User: What surface does the binder cover on this bacterial CBS domain-containing protein?

Target: MANVQSILDQKGSAVFSISPEDALSHALLQLTEHKIGALLVLNEQGDIKGILSERDIIRHFSKKLEHLNTAQIKVREVMTTGVTYVKPHQSLEDCLQLMTAGRFRHLPVVDGEKVVGMISIGDVVKSALEERDFQIGELEHYITNAY

Starting binder: RSIKELPKAAVEALERAEDFIDTNSPVNEEAVTEAVDRFLEQFGEFSSPKGQSSRFSPSGDDSSDGADLWVLFLFLRSVAERGAEVLELLRRRQ

The two are predicted to dock like this:
Amino acid sequence: MANVQSILDQKGSAVFSISPEDALSHALLQLTEHKIGALLVLNEQGDIKGILSERDIIRHFSKKLEHLNTAQIKVREVMTTGVTYVKPHQSLEDCLQLMTAGRFRHLPVVDGEKVVGMISIGDVVKSALEERDFQIGELEHYITNAY
Amino acid sequence: RSIKELPKAAVEALERAEDFIDTNSPVNEEAVTEAVDRFLEQFGEFSSPKGQSSRFSPSGDDSSDGADLWVLFLFLRSVAERGAEVLELLRRRQ
């Protein structure tokens, strides 16, 4: 039965992170370079301060069209605080329900006190299709409501 | 120092990206990609972050502002491409 750990085994466990004090331009370059939609925001002690998603960034600029100097905007000004996460044993359905309820597209994976990965709704949908436990219409619903 | 006015192409790309992120529709994805491509083609006559003055800089203060905007709009294109890829996975499995 596929779960969060099986997703990490297939996609890899890399977690890309950034500081709340980093320039937003640095975050944009990381997201583009690594072809990912979110960064985990950690302080120097490794504490989770938030998550910075593509949705956060787009909504920020849609409100402030005249202030587009990304080098002078800090990550903490744009990020979402109060990060929802999952554990490795949780099911694909648990992930879809969390993502739909909170309108999150990404979930950090935490095992004990350690961040061990990051999964996206695309990762979950791909794994769900491979299991054939979900109808395609149901998966389209999760995608449309998470995005 | 901040540029208060943007070319119409940049404003359109941001508006299309907001529409796309809210609806995740393939039609909106194409609109975002086209608007961003128009912006980058105009901006591409300037250098990338390594280089030259930007056509955006109506005040002539153009080196870092142009590079920052270029990064933002490449990012917007990447957002549209990733969103569309997930929906295409579902369509191809039908």

Expert: The modelled site is mostly helical, with some adjoining loops, and mixes nonpolar and charged side chains. All structures here are computed, and every effect on binding is a judgement drawn from a model's assessment of the interface, not a measurement.

User: The first design changes the binder's L to F at position 14, in helix 1, and V to L at 71, in helix 3. What happens?

Expert: The start has no reliable pose, so neither old residue has assignable contacts. Predicted binding is improved, and this becomes the running best. F14 rests against the target's F61 and L65, and L71 against its S25, L28 and L29. Larger nonpolar side chains plausibly reach these patches better, though neither substitution is tested alone.

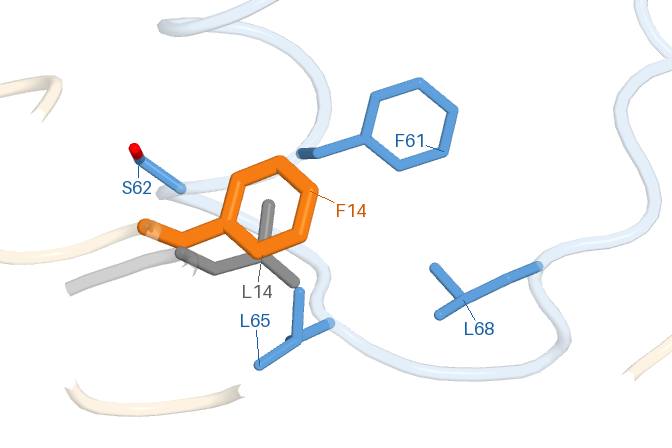
L to F at binder position 14 beside target F61, S62, L65 and L68, with the old side chain gray, the new one orange and target residues blue. Dashes in these pictures mark polar contacts in a single prediction; the description keeps to bonds found in a majority of the models.

User: What about F to W at 14, A to I at 17 and L to V at 76?

Expert: F14 touches target F61 and L65, while A17 and L76 touch target I58. The design is predicted to bind far worse, with no dependable pose. Crowding from helix 1 or lost packing at 76 could be responsible.

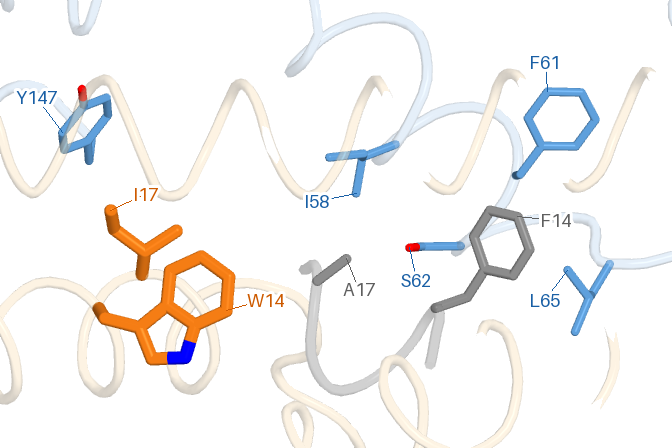
F to W at 14 and A to I at 17, overlaid on the earlier pose, with target I58, F61, S62, L65 and Y147.

User: And R to L at 93, at the end of helix 3?

Expert: R93 lies against target L129 and I136, near the similarly charged R132. Predicted binding is greatly improved, giving a new running best. L93 packs against target A128 and L129, with a backbone hydrogen bond to R132. Leucine probably relieves charge repulsion while suiting its nonpolar neighbors.

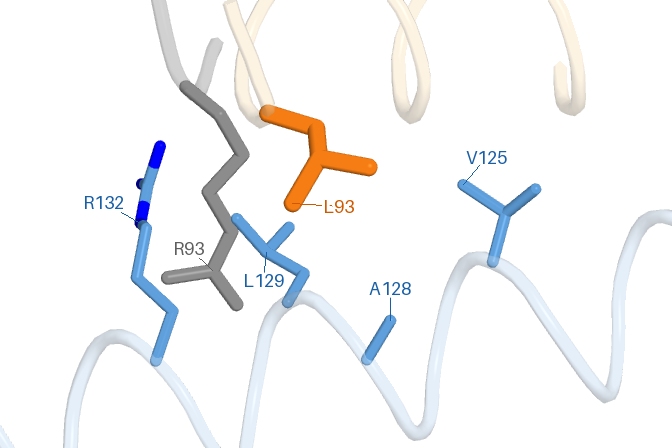
R to L at 93, with the old binder overlaid on the new pose, near target V125, A128, L129 and R132.

User: How does A to V at 17 fare?

Expert: A17 sits against target I58. With valine, predicted binding is sharply reduced. V17 still touches I58, but binder R82 loses its hydrogen bond to the backbone of target K35. A branched side chain may fit this spot poorly.

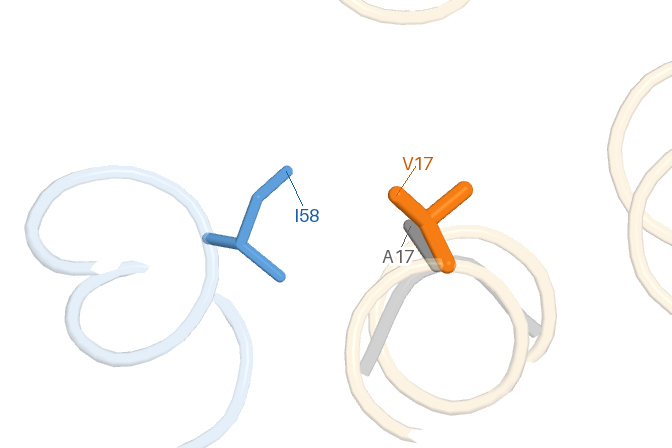
A to V at 17 beside target I58.

User: What does F to V at 75 do?

Expert: F75, in helix 3, spans target L28, L31, E54, I57 and I58. This design is predicted to bind worse. V75 keeps only E54 and I58, suggesting that it cannot fill the space the ring occupies.

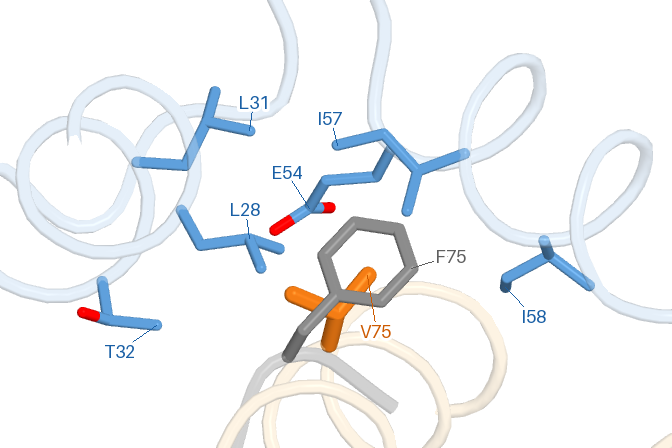
F to V at 75 among target L28, L31, T32, E54, I57 and I58.

User: And L to V at 69?

Expert: Binder L69, in helix 3, leans on the target's loop residue L68. Predicted binding is reduced. V69 only grazes that leucine, probably because it is shorter.

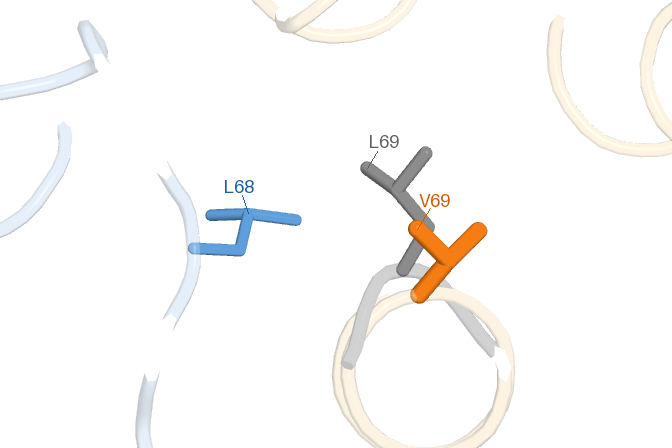
L to V at 69 beside target L68.

User: What about L to Q at 93?

Expert: L93 contacts target A128, L129 and R132. The glutamine design is predicted to bind worse. Q93 touches L129 and I136, much as arginine does. Removing the charge therefore seems only part of leucine's advantage; being nonpolar likely matters too.

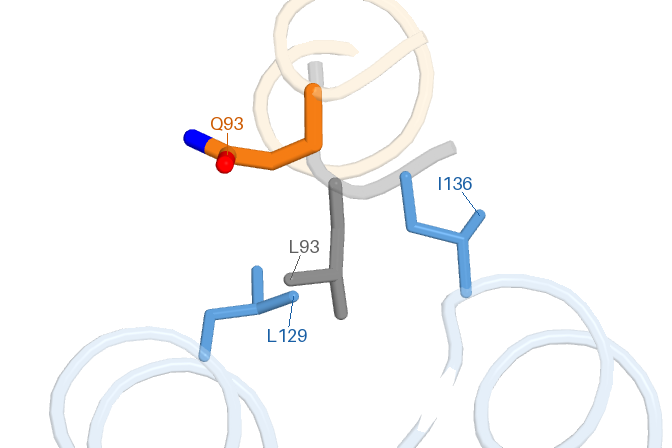
L to Q at 93, with the old binder overlaid on the new pose, near target L129 and I136.

User: Next door, R to W at 92?

Expert: R92 packs against target L129 and makes a backbone hydrogen bond to R132. The substitution leaves predicted binding reduced. W92 retains the packing but loses the bond. A rigid ring may suit this charged stretch less well than flexible arginine.

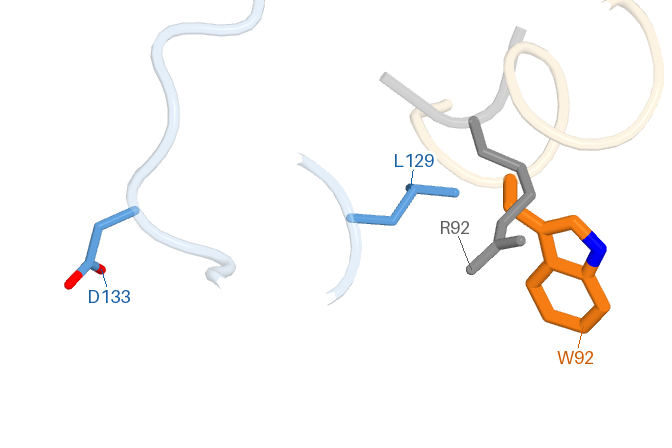
R to W at 92 near target L129 and D133.

User: How about L to V at 72 with F to N at 75?

Expert: L72 touches target F61, and F75 covers the patch around target L28 and I57. Predicted binding is greatly reduced, and no convincing pose emerges. Both substitutions remove nonpolar bulk from helix 3, a likely cause, though their shares are unknown.

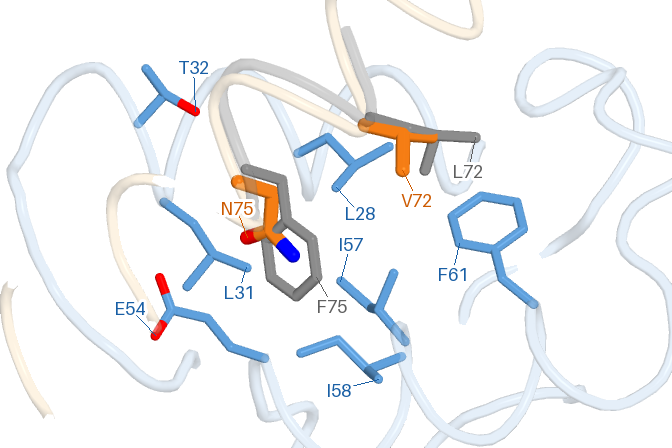
F to N at 75 and L to V at 72 with target L28, L31, T32, E54, I57, I58 and F61.

User: And L to Q at 72, alone?

Expert: Starting again from leucine against target F61, the design is predicted to bind much worse. Q72 touches target F61 and T70 and hydrogen-bonds to the backbone of L68, but the pose shifts, and helix 1 loses contacts with target R55, I58 and S62. The polar amide may favor a placement that costs more than it gains.

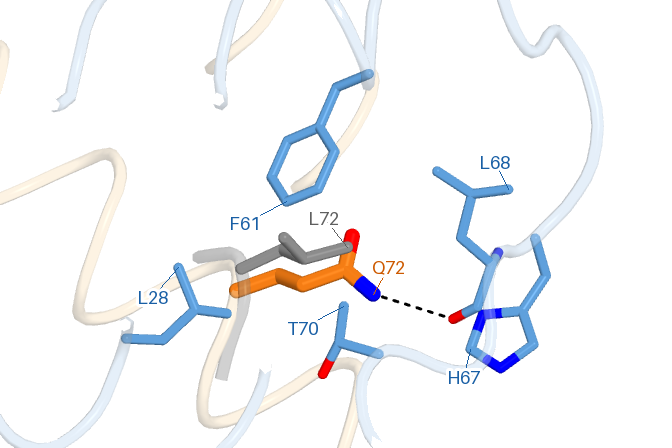
L to Q at 72 near target L28, F61, H67, L68 and T70.

User: In helix 1, what about I to H at 3, F to V at 14 and F to Q at 20?

Expert: I3 has no consistent contact, F14 engages target I58, F61 and S62, and F20 just brushes target R105. Together the substitutions leave predicted binding strongly reduced, without a reliable pose. Losing the ring at 14 is a plausible cause, but is not isolated.

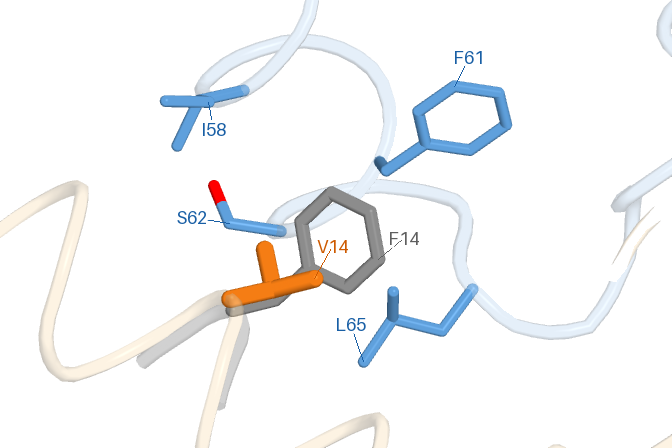
F to V at 14 with target I58, F61, S62 and L65.

User: And A to G at 17?

Expert: Alanine's methyl group meets target I58. This design is predicted to bind far worse, and its pose is uncertain. Glycine removes that methyl and may loosen the helix. Since valine also fares poorly, the position seems to need a small side chain that supports a helix.

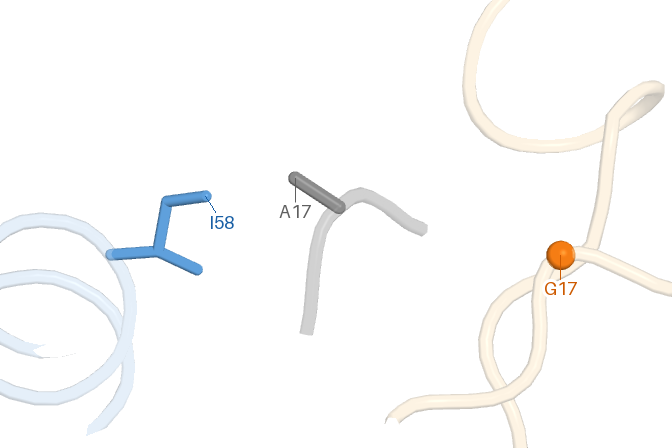
A to G at 17, overlaid on the earlier pose, beside target I58.

User: What happens with P to M at 7, V to L at 32 and D to N at 68?

Expert: P7, in helix 1, and V32, in helix 2, have no lasting target contacts. Binder D68, in helix 3, touches target L68, N69 and T70, hydrogen-bonding to T70. Predicted binding is improved, so all three substitutions enter the running best. M7 reaches target L65, L32 still makes no steady contact, and N68 adds a hydrogen bond to the backbone of target L68. Extra nonpolar packing and an amide that can donate hydrogen bonds may both help, but credit cannot be divided.

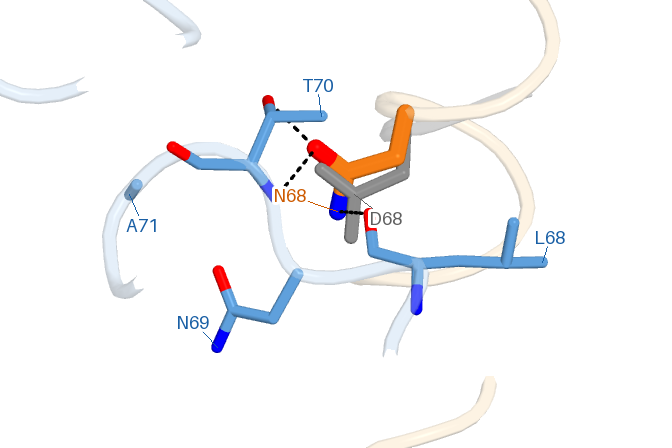
D to N at binder position 68 beside target L68, N69, T70 and A71.

User: How about I to D at 21, L to N at 74 and V to A at 79?

Expert: I21, in helix 1, packs against target R55, I58 and R105, with a backbone hydrogen bond to R55. In helix 3, L74 skims target T32, and V79 touches target E54 and I58. Predicted binding is heavily reduced. D21 only grazes R103, N74 still skims T32, and A79 keeps just E54. Lost packing around I58 may outweigh any attraction between aspartate and the target's arginines.

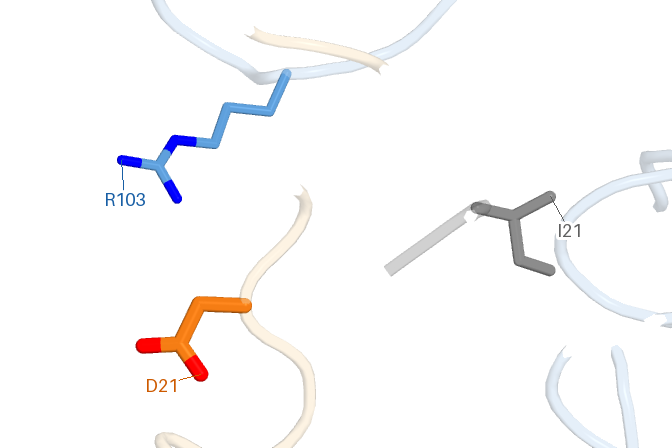
I to D at 21, with the old binder overlaid on the new pose, near target R103.

User: And A to L at 17 with E to R at 18?

Expert: A17 touches target I58, and E18 hydrogen-bonds to target S62. The pair is predicted to bind much worse. L17 and R18 keep those neighbors, but the hydrogen bond disappears, as does the one from binder N24 to target R105. Either crowding at 17 or charge reversal at 18 could explain it.

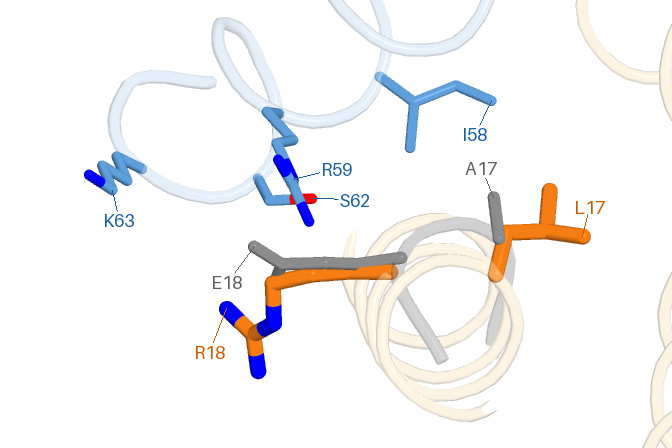
E to R at 18 and A to L at 17 with target I58, R59, S62 and K63.

User: What does V to A at 79 do by itself?

Expert: V79 bridges target E54 and I58. Predicted binding is again greatly reduced. A79 no longer reaches I58, and binder I21 loses its backbone hydrogen bond to target R55. Valine's bulk probably helps seat both helices. This substitution could account for much of the loss in the earlier combination, without showing that its companions are harmless.

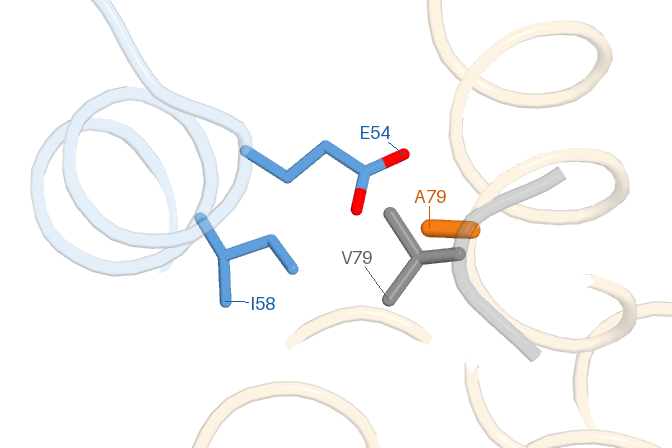
V to A at 79 beside target E54 and I58.

User: Which design is best overall, and what does this target want?

Expert: The best carries M7, F14, L32, N68, L71 and L93, and is predicted to bind far better than the start, with a confidently modelled interface.

Final binder: RSIKELMKAAVEAFERAEDFIDTNSPVNEEALTEAVDRFLEQFGEFSSPKGQSSRFSPSGDDSSDGANLWLLFLFLRSVAERGAEVLELLRRLQ

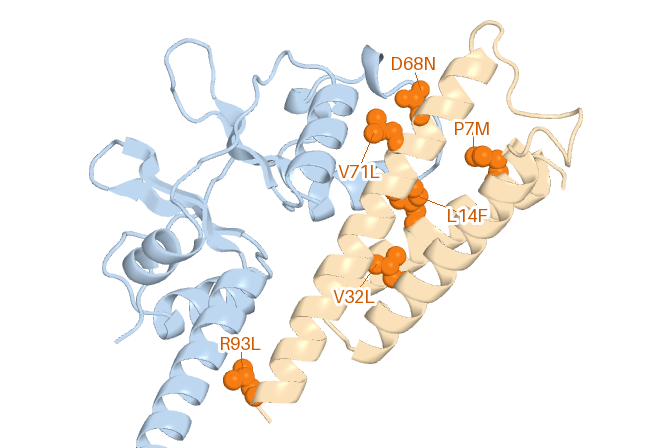
The whole final complex, with the target pale blue, the binder pale orange and side chains that differ from the start as orange spheres.

The predictions favor close nonpolar packing by helices 1 and 3 over the target's L28, I58 and F61. Single substitutions support alanine at binder position 17, phenylalanine at 75, valine at 79, leucine at 69, 72 and 93, and arginine at 92. M7, F14, I21 and L71 extend the packing, though their evidence comes only from combinations.

Around that core, the modelled binder uses polar partners: E18 for target S62, N68 for target T70, D22 for target R55 and R59, R82 for target E54, and R92 for target D133. The predictions disfavor shrinking 69, 75 or 79, enlarging or removing the methyl at 17, placing glutamine at 72 or 93, and using tryptophan at 92 or arginine at 93.